# Questions at an interface: a minibinder on a HicB family antitoxin

The target is a HicB family antitoxin from Polynucleobacter, part of a type II toxin-antitoxin system; the sequence shown may be one domain of it. In such systems the antitoxin neutralizes a partner toxin.

Target sequence: MFRYPAILSKDGRNILVTFPDVPEAITFGKNESEALDKAIEALETGLSFYVDSRKPLPKPSRAKRGQKLISPSALESAKLGIYQAMMDQGIKKTELARRLGWHMPQIDRLFDLKHSSKFDQIESAANALGCHIEITVAA

The site mixes strands, helices and loops. Its nonpolar surface includes I26 and F28 on strands, F49 on a helix and P23 in a loop. Around it lie acids (D11, E24, E41, D52) and two lysines, K38 and K114.

The binder is a 69-residue minibinder that meets this site with an N-terminal loop and three helices.

Starting binder sequence: DENFVQKFLKHLSPSEREAFLKLIGEPQEKFNREIKKEFVKLFFEQVEKGKSFEEIEKVMKEFIKEKLQ

In silico complex, binder last:
């Protein structure tokens, strides 16, 4: 689960959003609602730098009082989960492509957090890593 | 407790603060999103290198000028 604490700070007329665990994730809004909406994209962008550099994802800290927990979209969270599983197993992109019978551009798009991958491709990639995707829709 | 970004923003002039915030804050058309990504990457690369606020400011000003054409 990729829930990261966010700090909302006043900066003049704006609300600045920063993430203690993901310094690259930064944005602002004119009010709290707008700032929180933009925080999702900022977090996804910040995490994308780790994926692009083949670095381990930052571990989320426990939220302190007054901090907000922010998660990537469901689609991006699934892609991050696949990335984390690949990193944990020491498997390179080329080996994953081989297991799936995919060309490298398909693997590159899977790890492009801006690309809307199809769910069956995401599920296939998870299965190739010996993982399963579980989905819960909660009220 | 002020974080590094808040301290850096206080270092900038009002016009420089506005330019910085404009680049990081408005998710506009897809074009601006790529420029924002490059801006943020460059900024935090300088931070990791231990650059002073003045050095970071110069680098980021040059980036902004380059993108304005």
């Amino acid at each position: 689960m990729f829930r990261y604490p966010a700090i909302l700070s006043k900066d003049g007329r704006n609300i600045l959003v920063t993430f203690p665990d993901v310094p690259e994730a930064i944005t602002f809004g004119k009010n709290e609602s707008e700032a929180l909406d933009k925080a999702i994209e900022a977090l996804e962008t910040g995490l994308s730098f780790y994926v692009d550099s083949r670095k381990p994802l930052p571990k989320p800290s426990r939220a302190k009082r007054g901090q907000k927990l922010i998660s990537p979209s469901a689609l991006e969270s699934a892609k991050l989960g696949i990335y984390q599983a690949m990193m944990d197993q020491g498997i390179k992109k080329t080996e994953l492509a081989r297991r799936l019978g995919w060309h490298m551009p398909q693997i590159d798009r899977l790890f492009d957090l801006k690309h809307s991958s199809k769910f069956d491709q995401i599920e296939s990639a998870a299965n190739a890593l010996g993982c399963h995707i579980e989905i819960t829709v909660a009220a | 407790d002020e974080n590094f970004v808040q301290k850096f923003l206080k270092h900038l002039s009002p016009s420089e603060r506005e330019a910085f915030l404009k680049l990081i804050g408005e998710p506009q058309e897809k074009f601006n999103r790529e420029i924002k990504k490059e801006f943020v990457k460059l900024f935090f690369e300088q931070v990791e290198k231990g650059k002073s606020f003045e050095e970071i400011e110069k680098v980021m000003k040059e980036f902004i000028k380059e993108k304005l054409q």

Everything said here about binding, structures and outcomes alike, is computed rather than measured. Each variant is compared with the reference, meaning the best design so far, and replaces it only if it ranks higher.

## Helix 2 and the later part of helix 3

Q: Variant L21W/G25V enlarges two side chains on the binder's helix 2. How does it compare with the reference?

A: It comes out behind in the prediction, so the reference stays. In the reference, L21 packs against the target's F28, and the backbone of G25 hydrogen-bonds to the target's K38. The variant has no reliable modelled placement. Added bulk may crowd this surface, but the two mutations cannot be separated here.

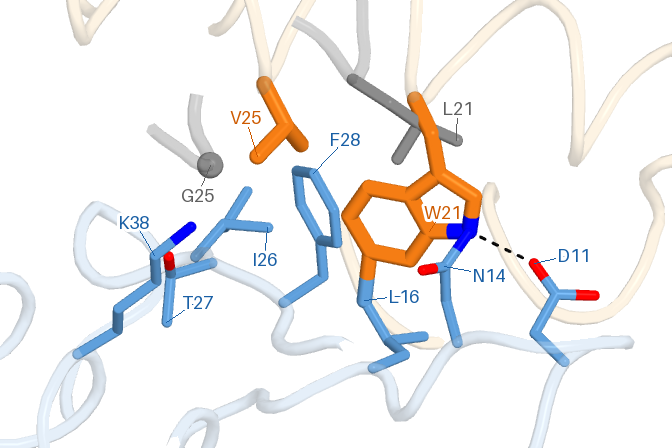
L21W/G25V near target residues F28 and K38, with the old side chains gray, the new ones orange and the target's residues blue. Only one of the repeated predictions is pictured each time, with dashes for its possible hydrogen bonds; the text counts only contacts that most of the models share.

Q: Variant R17L/F44Y removes a charge on helix 2 and adds a hydroxyl on helix 3. What happens?

A: This is a poorer predicted binder, and the reference is kept. Binder R17 forms a salt bridge with the target's D11, while F44 sits against the target's P23 and E24. The variant's pose is too uncertain to show new contacts. Leucine cannot pair with D11, a likely cost, though F44Y may share the blame.

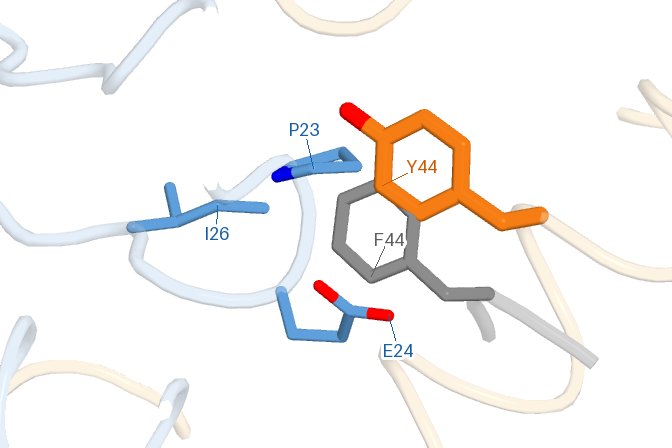
The F44Y mutation with target residues P23, E24 and I26.

Q: Variant F44R puts a long, charged side chain at that same helix 3 position, alone. Is it better or worse?

A: Worse: the mutation is predicted to destabilize the complex, and the reference is unchanged. F44 had packed on the target's P23 and E24; with arginine, no trustworthy pose emerges. Arginine could in principle attract E24, but losing a nonpolar side chain beside P23 probably matters more.

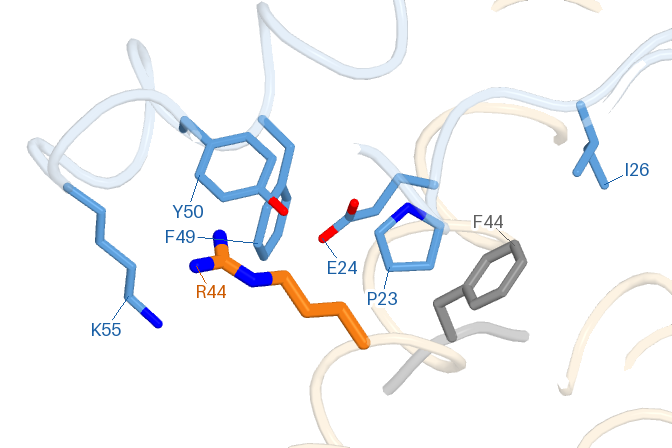
The F44R mutation with target residues P23, E24 and F49 among those drawn.

Q: Variant Q6L/R17E makes helix 1 greasier and reverses a charge on helix 2. Where does it rank?

A: Behind the reference, which carries on. Q6 makes only slight contact with the target's S9, K10 and L16, whereas R17 is salt-bridged to the target's D11. The variant cannot be placed with confidence. Glutamate facing D11 should repel it, although Q6L has not been tested apart.

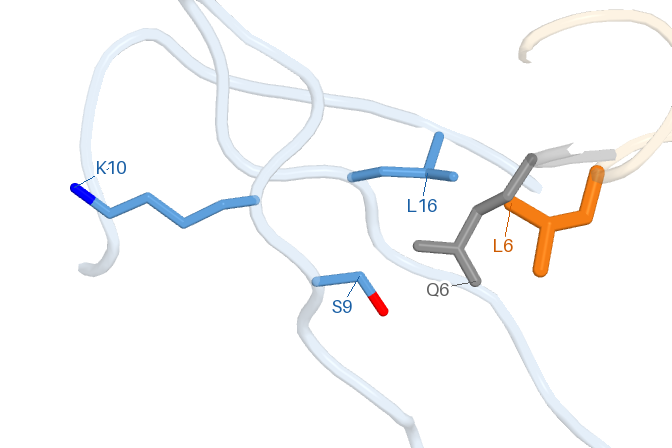
The Q6L mutation with target residues S9, K10 and L16.

## Helix 3's lysines, the N-terminal loop and the helix 2 glycine

Q: Variant K36L swaps a lysine on helix 3 for a nonpolar residue of moderate size. Does that help?

A: No, it is a poorer predicted binder, and the reference holds. K36 only grazes the target's T27 in the reference, and the variant's own contacts cannot be read from an unsure model. So slight a contact does not explain the result.

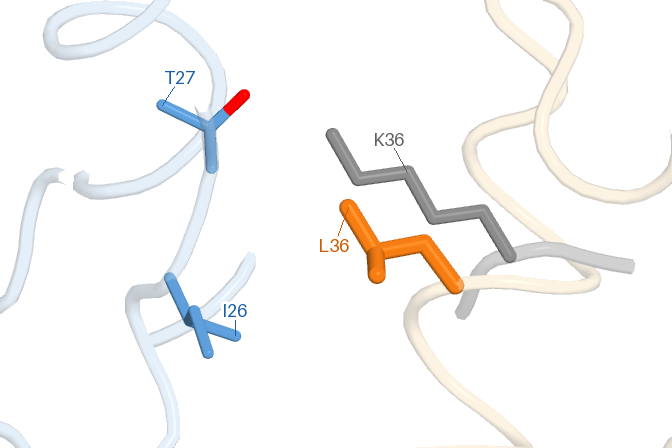
The K36L mutation, laid onto the earlier design's pose, with target residues I26 and T27.

Q: Variant N3Y/R17A places an aromatic ring in the N-terminal loop and trims helix 2's arginine to alanine. What is the result?

A: The pair is predicted to destabilize the complex, so nothing is carried forward. N3 had a hydrogen bond to the target's T18, and R17 a salt bridge with the target's D11. No dependable pose replaces them. Alanine certainly cannot supply the charge, but N3Y may contribute too.

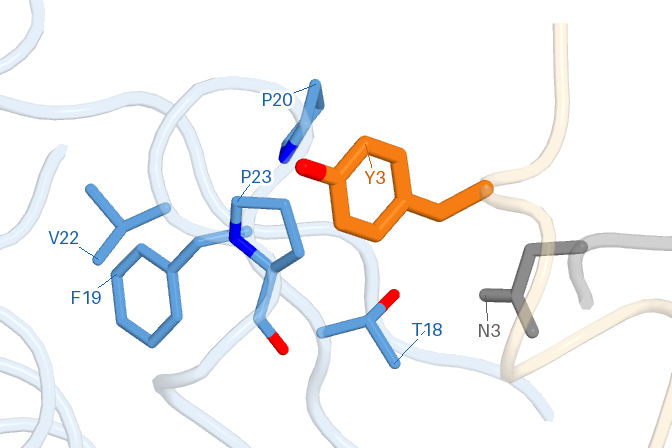
The N3Y mutation, laid onto the earlier design's pose, with target residues T18, F19 and P23 among those drawn.

Q: Variant R33N/K37W removes two positive charges from helix 3, adding a large aromatic at position 37. How does it fare?

A: It falls behind in the prediction and is dropped. In the reference, R33 pairs with the target's E41 and packs on its K114, while K37 pairs with D52 and lies against T45 and F49. The variant yields no firm pose. Losing both charges near target acids is a plausible reason.

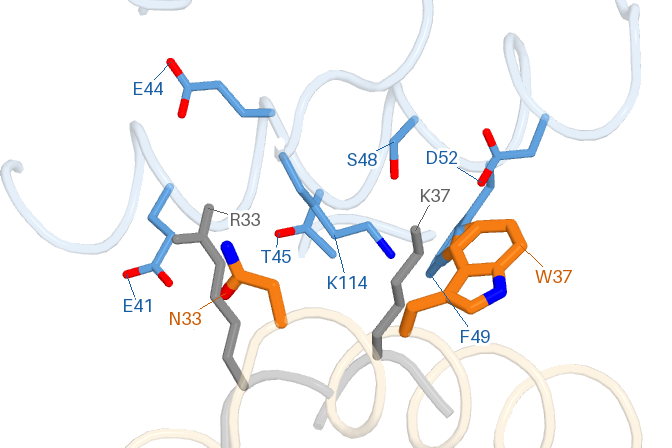
R33N/K37W with target residues E41, F49, D52 and K114 among those drawn.

Q: Variant G25I gives helix 2's glycine a branched side chain, with no second mutation. Better or worse?

A: It is a poorer predicted binder, and the reference remains. The G25 backbone had hydrogen-bonded to the target's K38; the variant has no settled placement. A bulky side chain where there was none may interfere at this close contact.

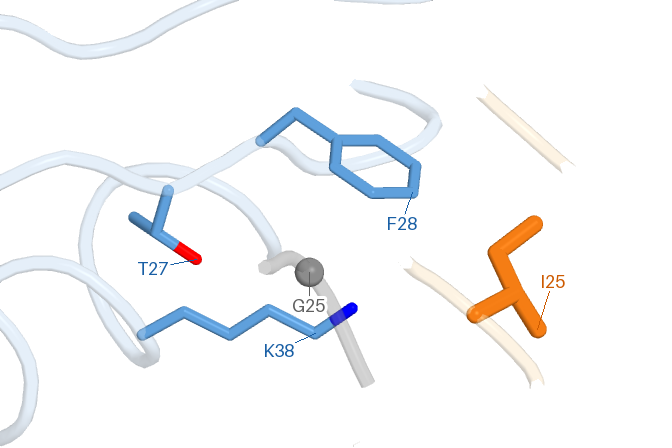
The G25I mutation, laid onto the earlier design's pose, with target residues T27, F28 and K38.

## The nonpolar middle of helices 2 and 3

Q: Variant I24L/K36P reshapes a nonpolar residue on helix 2 and puts proline into helix 3. What does the prediction say?

A: It ranks about level, so the reference is retained. The binder sits differently: position 24 moves from the target's I26 and F28 to P23 and I26, and P36 packs on L16, T18 and I26, where K36 had only brushed T27. These new nonpolar contacts may offset what the altered pose gives up.

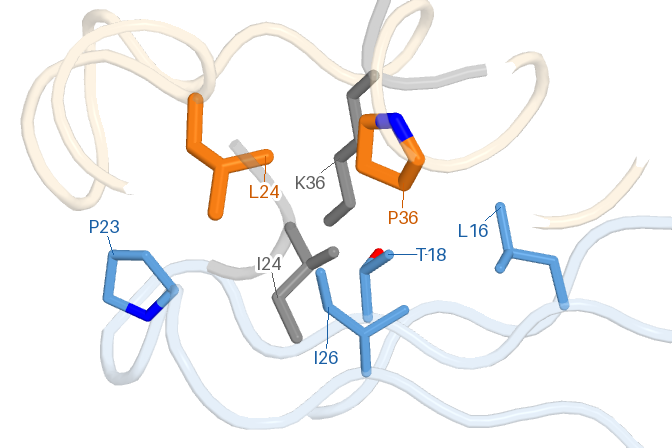
I24L/K36P, with the old binder laid onto the new pose, and target residues L16, T18, P23 and I26.

Q: Variant I24V/F44M shortens one nonpolar side chain and replaces an aromatic with a flexible one. Does it gain ground?

A: It loses ground in the prediction, leaving the reference in place. I24 had covered the target's I26 and F28, and F44 its P23 and E24. The variant gives no clear pose. Valine's smaller size may leave less contact, but either mutation could be responsible.

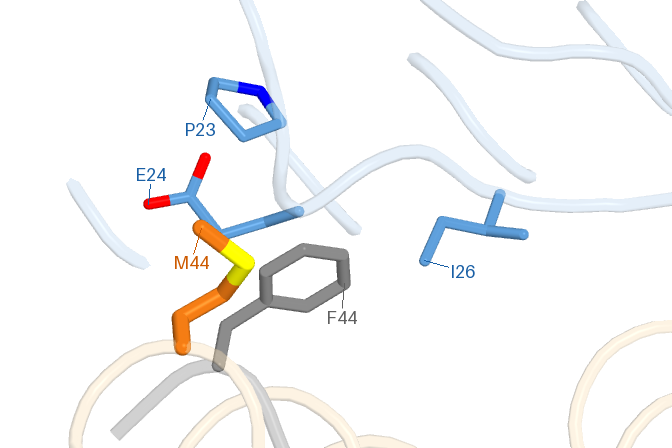
The F44M mutation with target residues P23, E24 and I26.

Q: Variant K22V/R33Y changes a lysine on helix 2 and an arginine on helix 3. What follows?

A: Essentially no change is predicted, and the reference is kept. Position 22 barely meets the target's F28 either way. Y33 gives up the salt bridge with the target's E41 but still packs on K114 and adds T45, a contact that binder K37 loses. The tyrosine's packing may make up for the missing charge pair.

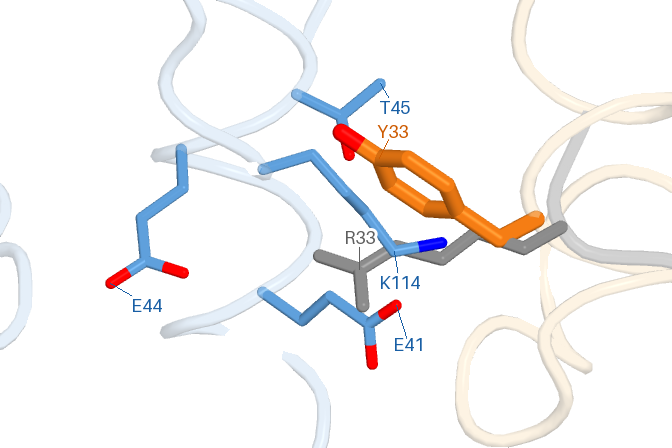
The R33Y mutation with target residues E41, T45 and K114 among those drawn.

Q: Variant K41A/F44L shortens two side chains on helix 3. Where does that leave it?

A: Behind the reference, which stays. K41 had packed on the target's F49, and F44 on its P23 and E24; the variant's position is not predicted with confidence. Smaller side chains probably cover less of the target, though the loss cannot be assigned to one mutation.

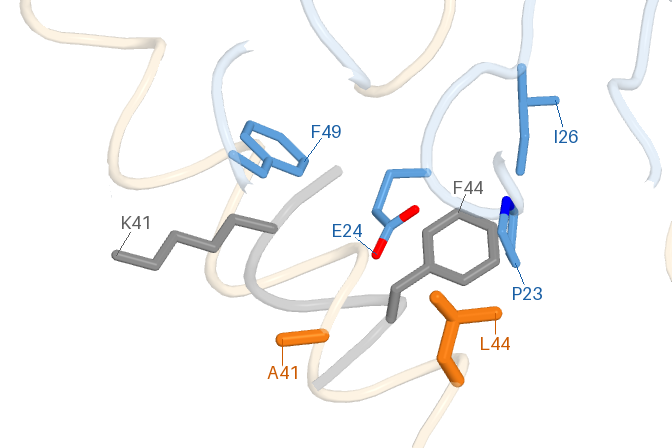
K41A/F44L with target residues P23, E24 and F49 among those drawn.

Q: Variant V40T keeps the branched shape on helix 3 but adds a hydroxyl. Is that tolerated?

A: Not in the prediction: it is a poorer predicted binder, and the reference continues. V40 had packed on the target's E24 and F49, and the threonine version lacks a convincing pose. Since the two side chains are similar in size, polarity beside F49 is the likelier problem.

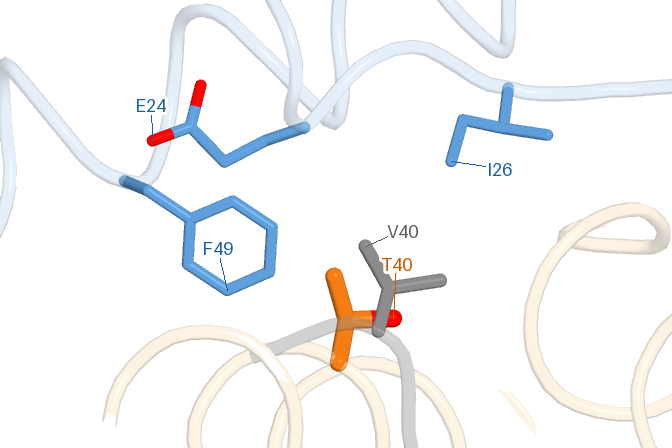
The V40T mutation with target residues E24, I26 and F49.

## Around the end of helix 2, and its partners on helix 3

Q: Variant E26I replaces an acid on helix 2 with a nonpolar residue. How does it compare?

A: It comes out far ahead in the prediction and becomes the new reference. E26 had paired with the target's K38 but also sat near its E34, a like charge. I26 has no steady contact itself, so relief of that repulsion is only a possible reason. The pose shifts: the N3 side chain now hydrogen-bonds to the backbone of the target's F19 and P20 and packs on P23, while the G25 bond to K38 and the K41 contact with F49 are lost.

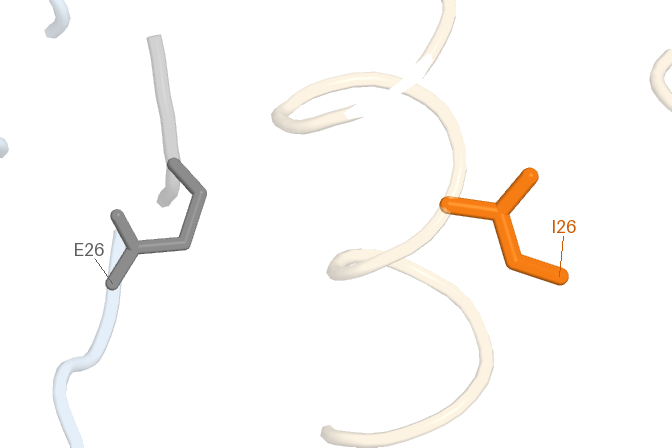
The E26I mutation, with the old binder laid onto the new pose and no target residue close enough to be drawn.

Q: Variant R17K/F44I builds on E26I, keeping a positive charge on helix 2 and changing helix 3's phenylalanine to isoleucine. What is predicted?

A: A large gain: it is a much better predicted binder and the next reference. K17 still packs on the target's D11, without R17's salt bridge; I44 keeps E24 but leaves P23. Elsewhere, binder Q28 hydrogen-bonds to K38, K41 regains F49 and F43 reaches I26, while Q28 loses T27 and R33 loses T45. The regained packing may help, but neither mutation can claim the gain alone.

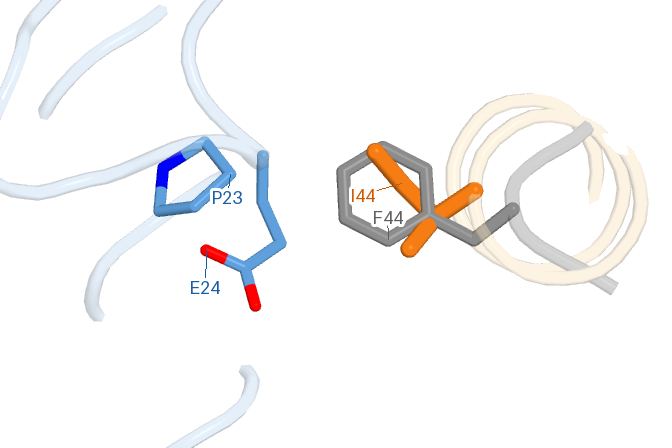
The F44I mutation with target residues P23 and E24.

Q: Variant I24L/V40I adjusts two nonpolar side chains on helices 2 and 3 of that design. Does it move the ranking?

A: Yes, the pair is predicted to stabilize the complex, by a plain margin, and is carried forward. L24 adds the target's T27 to the F28 contact, and I40 keeps E24 and F49. Binder V5 and F43 both lose I26. Slightly fuller nonpolar packing may outweigh that, with credit shared between the mutations.

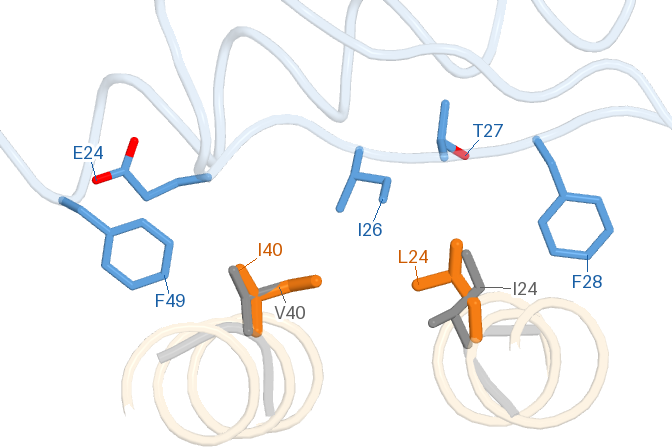
I24L/V40I with target residues E24, T27, F28 and F49 among those drawn.

## Lysines on helices 1, 2 and 3

Q: Variant K17R/K41A restores arginine on helix 2 and trims a lysine on helix 3. What happens?

A: It ranks far behind in the prediction, and the reference stays. The pose changes: R17 leaves the target's D11 for F49, while A41 only skims D11 and L16 where K41 had packed on F49. Alanine is probably too short to hold that contact, but this pair alone does not isolate the cause.

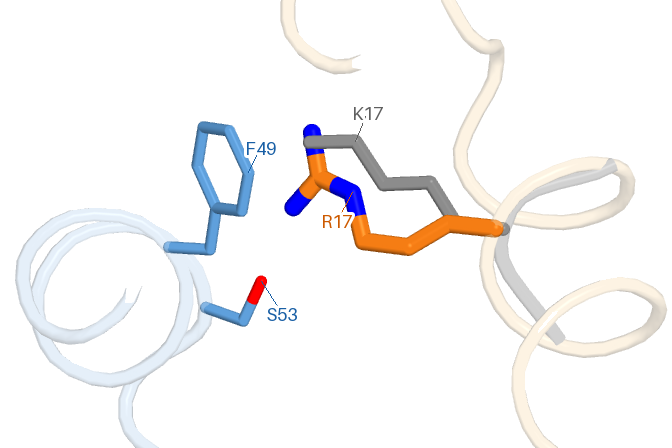
The K17R mutation, with the old binder laid onto the new pose, and target residues F49 and S53.

Q: Variant K7R exchanges one positive residue for another on helix 1. Does so mild a mutation matter?

A: In the prediction it matters greatly: the variant is a far poorer predicted binder and is not adopted. Yet position 7 has no steady contact with the target before or after, so the contacts offer no explanation.

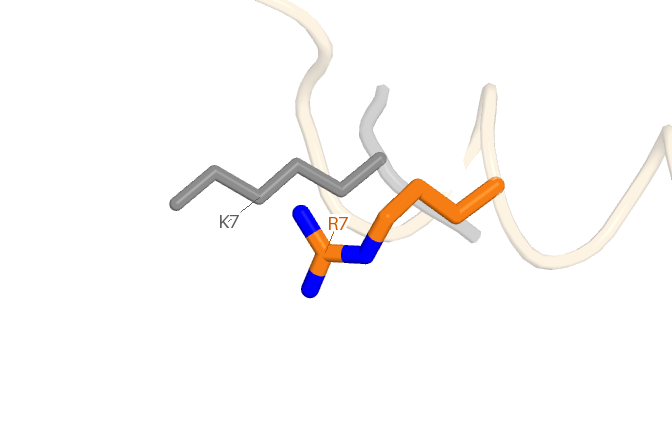
The K7R mutation, with the old binder laid onto the new pose and no target residue close enough to be drawn.

Q: Variant K41A trims the helix 3 lysine by itself. How does it rank?

A: Far behind the reference, which again stands. K41 packs on the target's F49; with alanine, the model settles on no reliable pose. As a single mutation, it shows that shortening this side chain is enough for a large predicted loss, probably because the contact with F49 goes.

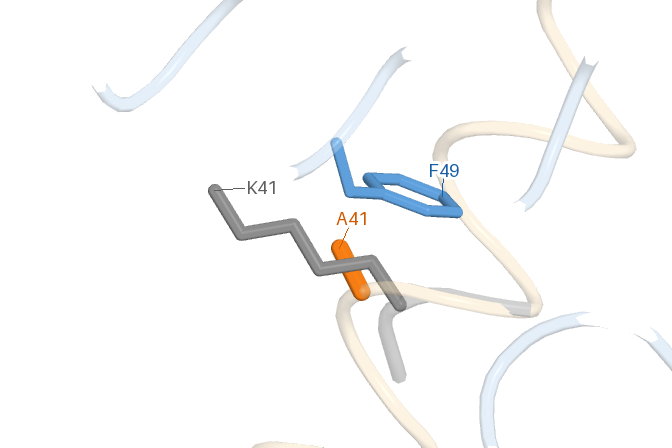
The K41A mutation, laid onto the earlier design's pose, with target residue F49.

## What this target wants from a binder

The best-ranked design is the I24L/V40I variant, which carries R17K/I24L/E26I/V40I/F44I relative to the start and is predicted to be far better than it.

Final binder sequence: DENFVQKFLKHLSPSEKEAFLKLLGIPQEKFNREIKKEFIKLFIEQVEKGKSFEEIEKVMKEFIKEKLQ

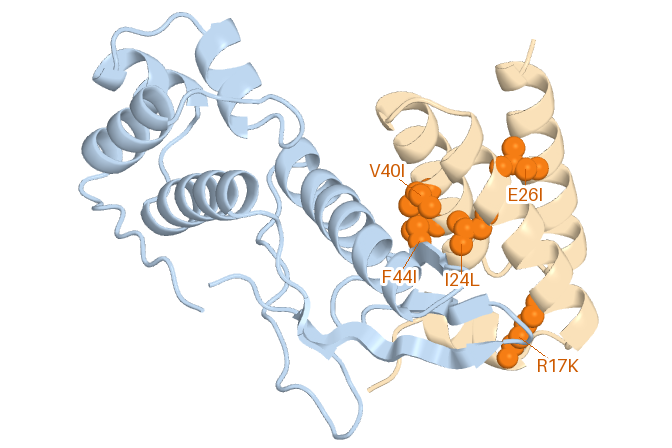
The whole final complex, with the target pale blue, the binder pale orange and the side chains that differ from the start as orange spheres.

The predictions favor a nonpolar core from helices 2 and 3. Position 40 wants a nonpolar side chain against the target's E24 and F49: isoleucine does well in a pair, and threonine alone does not. At 24, leucine over T27 and F28 is favored, though never tested alone. At 44, phenylalanine and isoleucine both serve, while arginine alone fails; tyrosine, methionine and leucine fail only alongside other mutations.

Around that core, positive charge suits the target's acids. Lysine or arginine at 17 fits D11, and the leucine, glutamate and alanine variants all rank lower, each with a second mutation. K37 pairs with D52 and K36 with E41 in the final model, so both are worth keeping. K41 should stay long enough to pack on F49. Position 33 is more forgiving, since tyrosine holds level in a pair.

N3, whose side chain bonds to the backbone of F19 and P20, also merits keeping. The predictions advise against an acid at 26, bulk at G25 and, for reasons the contacts do not reveal, arginine at 7.